Editing an antibody against a DUF493 domain-containing protein

The target was a DUF493 domain-containing protein with this sequence: MNGKIEILENDKNQRIDDFYLTFKKKLEEIHTFPSDYVFKFIVSAEQSNIAKVHSIFENADASFSMRDSKNGKYSSITVKAPVSDADDVVIYYRQVAAIDGVMML

The starting antibody Fv, numbered sequentially along each chain, was: VH: QVQLQQSGPRLVRPSQTLSLTCAISGDSISAELLYWSWIRQSPSRGLEWLGRTSFLLEWKNDYAVSVKSRITVNPDTSRNQFTLQLNSVTPEDTALYYCARLKRSPSDNKFDYWGQGTLVTVSS VL: QSALTQPASVSGSPGQSITISCTGTSSDPRFRGRVSWYQQHPDKAPKVLLYDASKRPSGVSSRFSGSKSGNTASLTISGLQAEDQADYHCSSPGPKSSWVFGGGTKLTVL

Predicted complex (target, then binder):
Amino acid sequence: MNGKIEILENDKNQRIDDFYLTFKKKLEEIHTFPSDYVFKFIVSAEQSNIAKVHSIFENADASFSMRDSKNGKYSSITVKAPVSDADDVVIYYRQVAAIDGVMML
Amino acid sequence: QVQLQQSGPRLVRPSQTLSLTCAISGDSISAELLYWSWIRQSPSRGLEWLGRTSFLLEWKNDYAVSVKSRITVNPDTSRNQFTLQLNSVTPEDTALYYCARLKRSPSDNKFDYWGQGTLVTVSS
Amino acid sequence: QSALTQPASVSGSPGQSITISCTGTSSDPRFRGRVSWYQQHPDKAPKVLLYDASKRPSGVSSRFSGSKSGNTASLTISGLQAEDQADYHCSSPGPKSSWVFGGGTKLTVL
Repeated sequence: MNGKIEILENDKNQRIDDFYLTFKKKLEEIHTFPSDYVFKFIVSAEQSNIAKVHSIFENADASFSMRDSKNGKYSSITVKAPVSDADDVVIYYRQVAAIDGVMML
Repeated sequence: QVQLQQSGPRLVRPSQTLSLTCAISGDSISAELLYWSWIRQSPSRGLEWLGRTSFLLEWKNDYAVSVKSRITVNPDTSRNQFTLQLNSVTPEDTALYYCARLKRSPSDNKFDYWGQGTLVTVSS
Repeated sequence: QSALTQPASVSGSPGQSITISCTGTSSDPRFRGRVSWYQQHPDKAPKVLLYDASKRPSGVSSRFSGSKSGNTASLTISGLQAEDQADYHCSSPGPKSSWVFGGGTKLTVL
């Protein structure tokens, strides 16, 4: 039973890594760096999740805008931040993805 | 405790290839967010970044435009080291060569560990 | 071409404060927040003093502080001491994942 769970976790991690590698290569083909990049996230509207997103970008010279959902359970956070290359974009996304209850757009 | 130990010849003849090695202890060359760099220093040019090798989902090399046609930086994961190869050297490549680790995040970027330096002279 | 301009030399007496500037030629000042500073004593490798313009690594004295305004970063050394006599280098990201260093500043403690 533990071996099956471990295999499923490895498959999920492999798919996530494959996504980021493909995304990074596409960024390098299409996007010109250094530049501003616009990140969009959906988070549960808990103050701690919102604060975690802000802390990831706190030294990045970033600007934030937020919109709450109609029922107040979720927030859409848009972050505009300078990035030097595609690696920076991937690093930010991976840091935010580690927050429980965050969805990437 | 991270240490970078350099090795390689100190005299290279013009038109030949300069080859240096940086051995890493206390860290893994394949760790993400760590970028393994070569930097040289001369009286006329000061500190000059040459290039790096790094692992983020795959191995990637980045080189300064001024040397990119002549430079190769290679990781060696089995020996936990990385090398500099600079082809077709001239006396202007005479410099004190450092390897250095860049610890990186989008907002936390510093060359925090440096090798001891290798003075390479290019002359006949 | 990204270049960082530093004064060639500065001097000060013990106990004084001095400031070393690092000015970029880039039109994008947003990357000035990633400036790092290195101290280099003779015959030694550089040692990081500040990163992200103003952050100090563990073990670096609070006498070293940094700031950024526009496309200029500044390193300030307060309470100048004899062991502060060294070369000081700034660095920032450059194009195509490169890094750029300033020309260096020789600090003389009088």

All the complexes described here were modeled, and every binding outcome is a prediction rather than a measurement.

With heavy-chain Ala31 changed to Lys and light-chain Asp28 to Leu, the first variant was predicted to bind about as tightly as the starting design. Neither position held a lasting contact with the target before or after, which probably explains why the changes in charge mattered so little. The starting design remained the parent, meaning the best design so far and the base for the next edits.

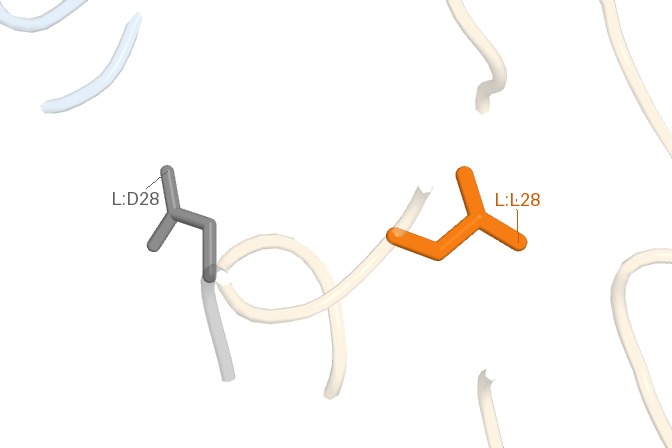
Light-chain Asp28 to Leu, with the old binder laid onto the new pose, the old side chain gray and the new one orange; target residues, otherwise blue, are too distant to appear. Only one of the repeated predictions is pictured each time, with dashes for its possible hydrogen bonds; the text counts only contacts that most of the models share.

For heavy-chain Arg104 to Lys together with light-chain Pro93 to Thr, predicted binding moved upward. Lysine kept the salt bridges that arginine had made with the target's Asp85 and Asp88, while threonine, like proline, only grazed the target's Ser84. Elsewhere, heavy-chain Arg52 lost its salt bridge to the target's Asp85, and packing against the target's Asn59 fell away. These contacts do not explain the gain. Both edits went into the new parent.

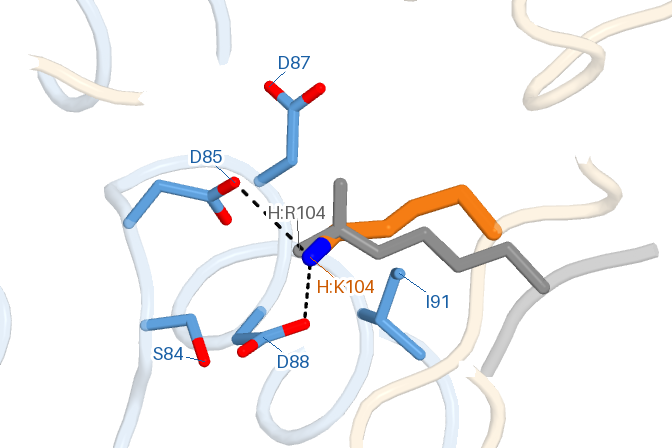
Heavy-chain Arg104 to Lys, beside the target's Ser84, Asp85, Asp87, Asp88 and Ile91.

As for heavy-chain Glu32 to Asn and heavy-chain Lys60 to Asn, this variant was expected to bind more loosely than the parent. Glu32 had formed a salt bridge with the target's Arg94, and Lys60 had rested against the target's Glu28. The asparagines merely brushed the target's Arg94 and Lys24, respectively. Short, neutral side chains were probably poor substitutes where opposite charges had met. Neither edit was kept.

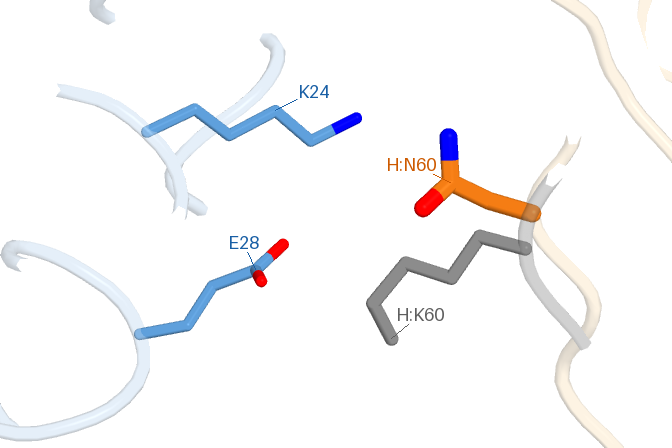
Heavy-chain Lys60 to Asn, with the target's Lys24 and Glu28.

Within the binder, changing heavy-chain Tyr35 to Asp and light-chain Arg32 to Tyr decreased the computed affinity. Tyr35 had hydrogen-bonded to the target's Asp87, and Arg32 had made a salt bridge with the target's Asp36. Neither replacement found a steady partner. Salt bridges rearranged elsewhere, but adding a negative charge and removing a positive one likely suited this acidic surface badly. The parent stayed as it was.

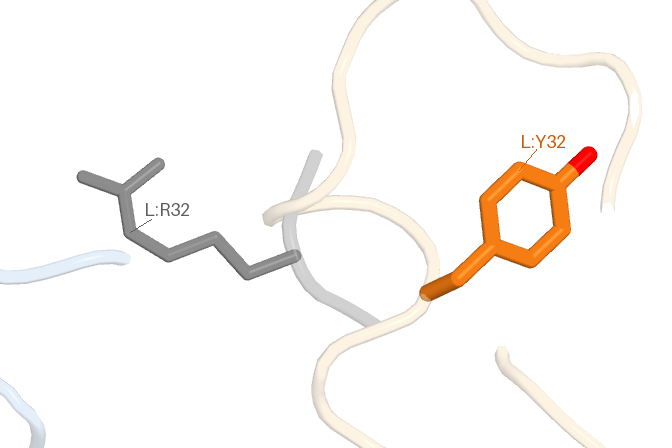
Light-chain Arg32 to Tyr, with the old binder laid onto the new pose and no target residue near enough to draw.

With heavy-chain Leu56 changed to Phe, the binder was predicted to grip the target more tightly. Leucine had lain against the target's Asp87 and Val90. Phenylalanine kept those contacts and the backbone hydrogen bond to the target's Lys24, and also reached the target's Ile91 and Arg94. Its broad ring probably covered more of the nonpolar surface along this helix. Made alone, this edit could take the credit, and it was carried forward.

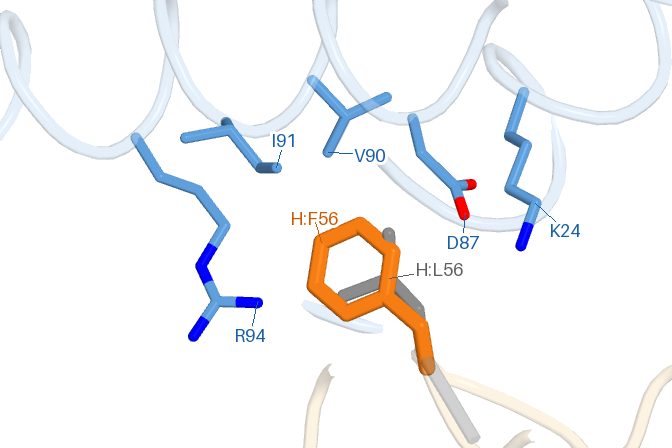
Heavy-chain Leu56 to Phe, among the target's Lys24, Asp87, Val90, Ile91 and Arg94.

For heavy-chain Leu33 to Tyr paired with light-chain Arg34 to Leu, predicted binding stayed roughly level. Tyrosine leaned on the target's Ile91 as leucine had. Light-chain Arg34 had no stable contact in this parent, and its replacement made none either, so there was apparently little to lose. Heavy-chain Arg52 regained its salt bridge to the target's Asp85, but the edits were not adopted.

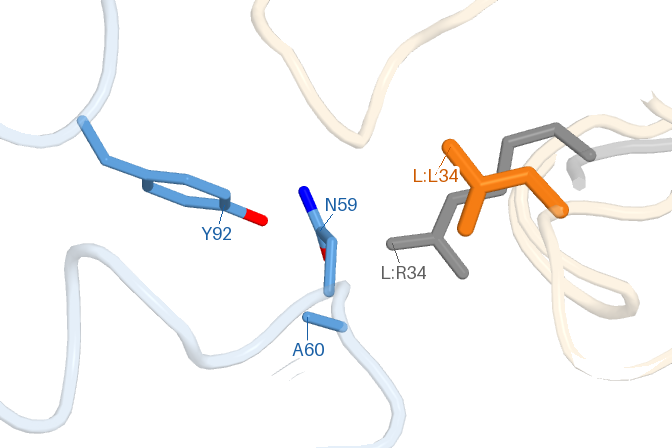
Light-chain Arg34 to Leu, shown with the target's Asn59, Ala60 and Tyr92.

In the case of heavy-chain Glu32 to Thr, heavy-chain Lys110 to Ala and light-chain Thr93 to Pro, the modeled binding was far looser. Glu32's salt bridge to the target's Arg94 disappeared. Heavy-chain position 110 had no regular contact either way, and the proline settled against the target's Ser84. Meanwhile, heavy-chain Phe56 left the target's Lys24, Asp87 and Val90 for Asp17 and Tyr20. Losing the salt bridge may have let that loop slip, though no single edit could be blamed. All were discarded.

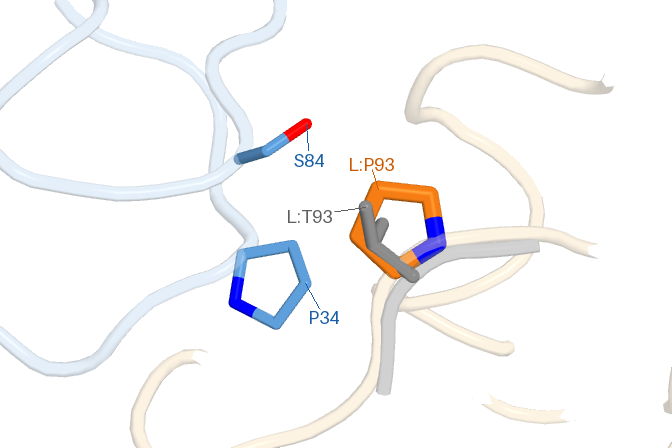
Light-chain Thr93 to Pro, near the target's Pro34 and Ser84.

Changing heavy-chain Phe56 to Lys and light-chain Lys55 to Asn sharply decreased the predicted affinity. This variant could not be placed reliably on the target, so its contacts were unknown. In the parent, light-chain Lys55 had only skimmed the target's Asn59, whereas heavy-chain Phe56 had covered the patch around the target's Val90 and Ile91. A positive charge there, beside the target's Arg94, seemed the likelier problem. The parent was retained.

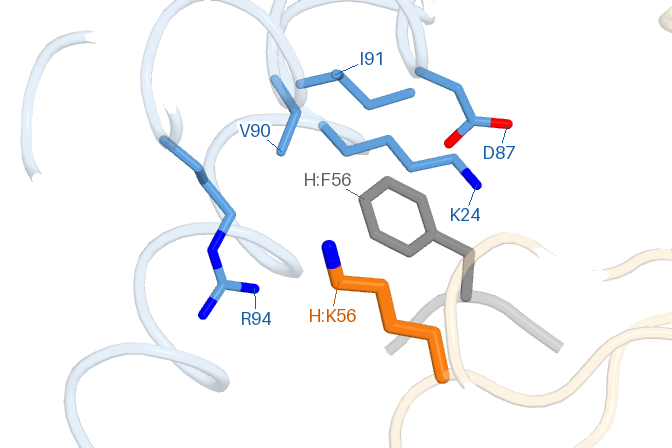
Heavy-chain Phe56 to Lys, with the target's Lys24, Asp87, Val90, Ile91 and Arg94.

With heavy-chain Phe56 changed to Ile and light-chain Lys55 to Gln, the binder was expected to hold the target less tightly. Isoleucine packed only against the target's Asp87, and glutamine lost the faint contact with the target's Asn59. Hydrophobicity alone appeared insufficient at heavy-chain position 56, perhaps because a compact, branched side chain lacks the reach of a ring. Both edits were dropped.

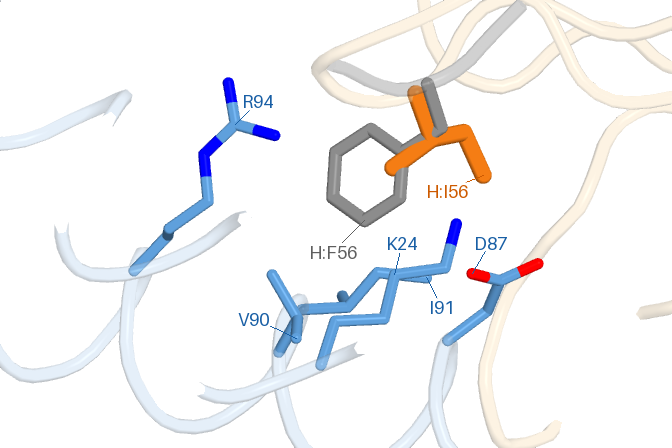
Heavy-chain Phe56 to Ile, with the target's Lys24, Asp87, Val90, Ile91 and Arg94.

For heavy-chain Leu33 to Tyr combined with light-chain Lys55 to His, the direction of predicted binding was upward. Tyrosine again sat on the target's Ile91. Histidine, whose ring can donate or accept hydrogen bonds, turned a glancing contact with the target's Asn59 into packing and a hydrogen bond. Heavy-chain Arg52 also recovered its salt bridge to the target's Asp85. The histidine offered a plausible explanation, although neither edit was tested alone. This variant became the parent.

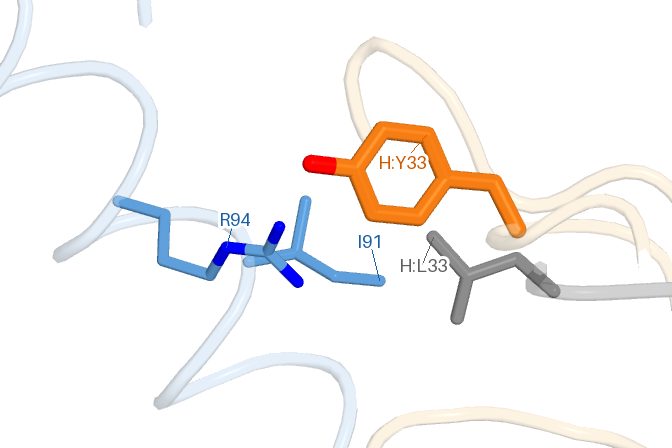
Heavy-chain Leu33 to Tyr, beside the target's Ile91 and Arg94.

As for light-chain Arg34 to Leu on its own, the variant was predicted to bind far more loosely. In this parent, unlike the one where the edit was first tried, the arginine formed a salt bridge with the target's Asp88 and a hydrogen bond with its Tyr92. Leucine could supply neither and hardly reached the target's Ser84. The cost of the edit seemed to depend on what the arginine was doing at the time. It was not kept.

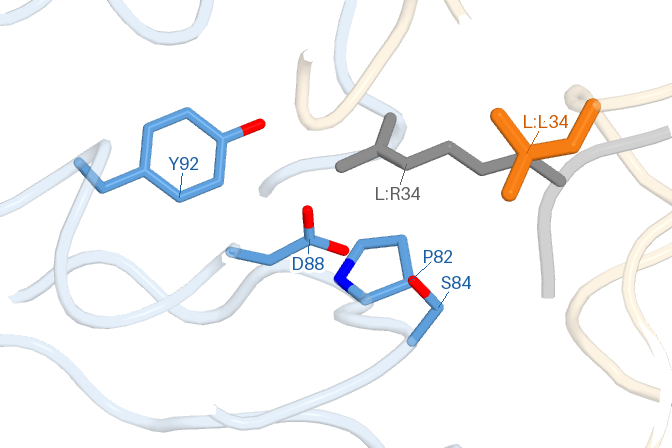
Light-chain Arg34 to Leu, with the target's Pro82, Ser84, Asp88 and Tyr92.

Within the heavy chain, changing Glu32 to Trp and Phe56 to Gln greatly decreased the computed affinity. Tryptophan lay against the target's Asp17, giving up the salt bridge to its Arg94. Glutamine made only slight contact with the target's Leu21, Lys24 and Asp87. Losing the charge pair and the aromatic packing together probably accounted for the large drop, and the parent stood.

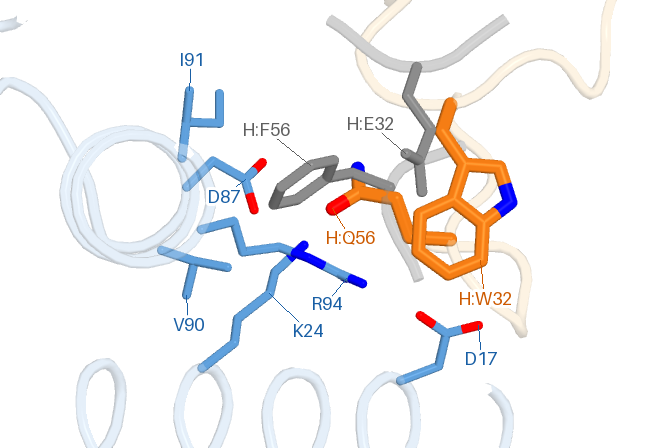
Heavy-chain Phe56 to Gln and Glu32 to Trp, with the target's Asp17, Lys24, Asp87, Val90, Ile91 and Arg94.

With heavy-chain Leu57 changed to Ile and light-chain Pro29 to Trp, the binder was predicted to bind much less tightly. Isoleucine kept leucine's contacts with the target's Asp17 and Leu21 but missed its Tyr20, and neighboring heavy-chain Phe56 lost its backbone hydrogen bond to the target's Lys24. Tryptophan gave up proline's packing against the target's Pro34 and found no steady alternative. Either change in shape could have spoiled the fit, and neither went forward.

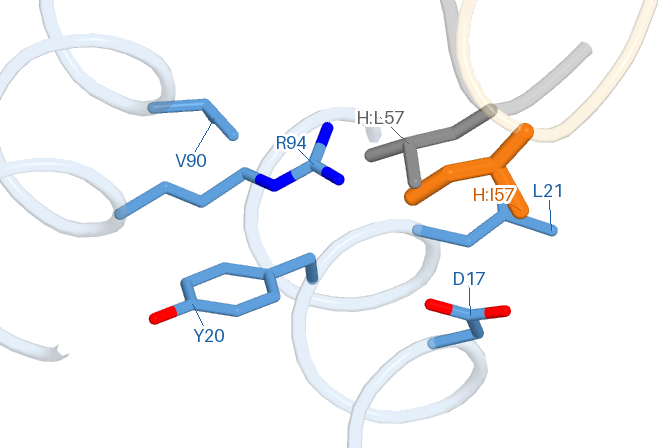
Heavy-chain Leu57 to Ile, among the target's Asp17, Tyr20, Leu21, Val90 and Arg94.

For heavy-chain Ser105 to Thr, light-chain Arg34 to Leu and light-chain Thr93 to Pro, predicted binding rose. The heavy-chain threonine lost serine's marginal contact with the target's Gln95. Leucine again sacrificed arginine's polar contacts, but this time nestled against the target's Pro82, Val83 and Ser84. Proline gave up a hydrogen bond to the target's Ser84 while packing against that residue and the target's Pro34.

In addition, heavy-chain Lys104 and Asn109 gained hydrogen bonds to the target's Ser84 and Asp88, respectively. Both light-chain edits had appeared separately in variants that fared far worse, which suggests that the combination allowed a different fit. All three edits entered the new parent.

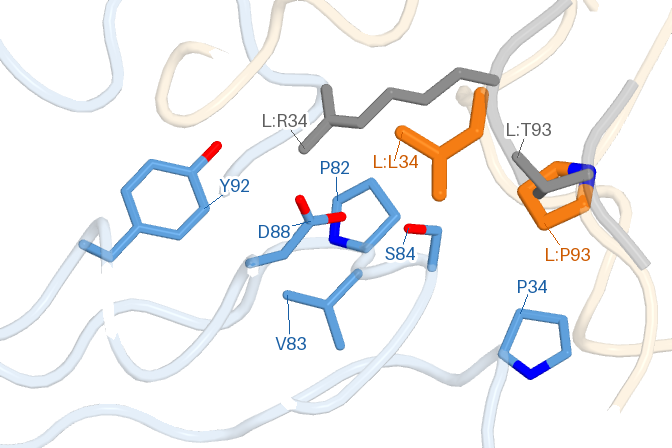
Light-chain Arg34 to Leu and Thr93 to Pro, with the target's Pro34, Pro82, Val83, Ser84, Asp88 and Tyr92.

In the case of heavy-chain Glu58 to Thr and heavy-chain Lys104 to Arg, the binder was expected to bind more loosely. Threonine still touched the target's Leu21 but lost glutamate's salt bridge to its Lys25. Arginine preserved most of lysine's contacts, apart from packing against the target's Asp87, and heavy-chain Asn109 lost its hydrogen bond to the target's Asp88. The missing salt bridge was a plausible cause, though arginine may have contributed. The edits were set aside.

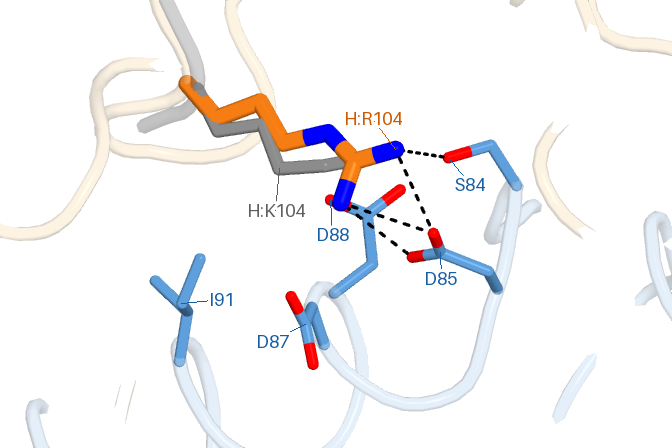
Heavy-chain Lys104 to Arg, beside the target's Ser84, Asp85, Asp87, Asp88 and Ile91.

The best design overall therefore carried heavy-chain Leu33 to Tyr, Leu56 to Phe, Arg104 to Lys and Ser105 to Thr, plus light-chain Arg34 to Leu and Lys55 to His. Light-chain position 93 had returned to its original proline. The design was predicted to bind far better than the start, with a confidently modeled interface.

Its sequence was: VH: QVQLQQSGPRLVRPSQTLSLTCAISGDSISAEYLYWSWIRQSPSRGLEWLGRTSFFLEWKNDYAVSVKSRITVNPDTSRNQFTLQLNSVTPEDTALYYCARLKKTPSDNKFDYWGQGTLVTVSS VL: QSALTQPASVSGSPGQSITISCTGTSSDPRFRGLVSWYQQHPDKAPKVLLYDASHRPSGVSSRFSGSKSGNTASLTISGLQAEDQADYHCSSPGPKSSWVFGGGTKLTVL

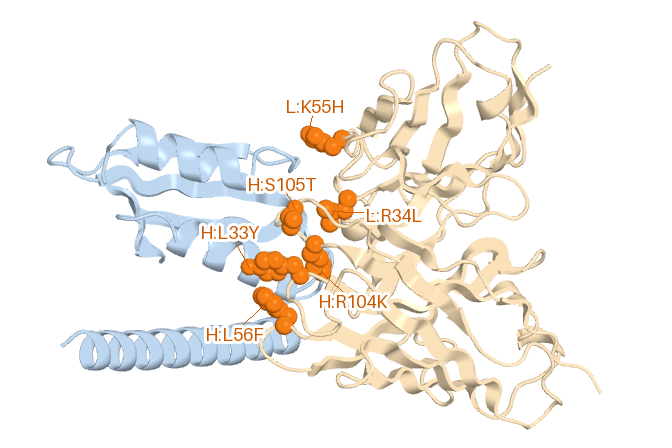
The whole final complex, with the target pale blue, the binder pale orange and the side chains that differ from the start as orange spheres.

Against this target, the predictions favored a well-fitted hydrophobic center surrounded by complementary charges. The clearest preference was for an aromatic ring at heavy-chain position 56, over the target's Val90 and Ile91. Nearby, heavy-chain Leu57 covered the target's Tyr20 and Leu21, and heavy-chain Tyr33 and Pro106 met its Ile91.

Around that center, the favored design placed acidic side chains at heavy-chain positions 32 and 58, facing the target's Arg94 and Lys25. Basic heavy-chain Arg52, Lys60 and Lys104 and light-chain Arg32 answered the target's acidic residues, notably Asp85 and Asp88. Heavy-chain Tyr35 and light-chain His55 supplied hydrogen bonds to the target's Asp87 and Asn59.

The predictions argued against smaller or polar replacements for heavy-chain Phe56, neutralizing those charge pairs, and putting an acid near the target's Asp87, although most of that evidence came from combined edits. At light-chain position 34, they favored trading an engaged arginine for leucine only in the combination where leucine packed against the target's Pro82 to Ser84.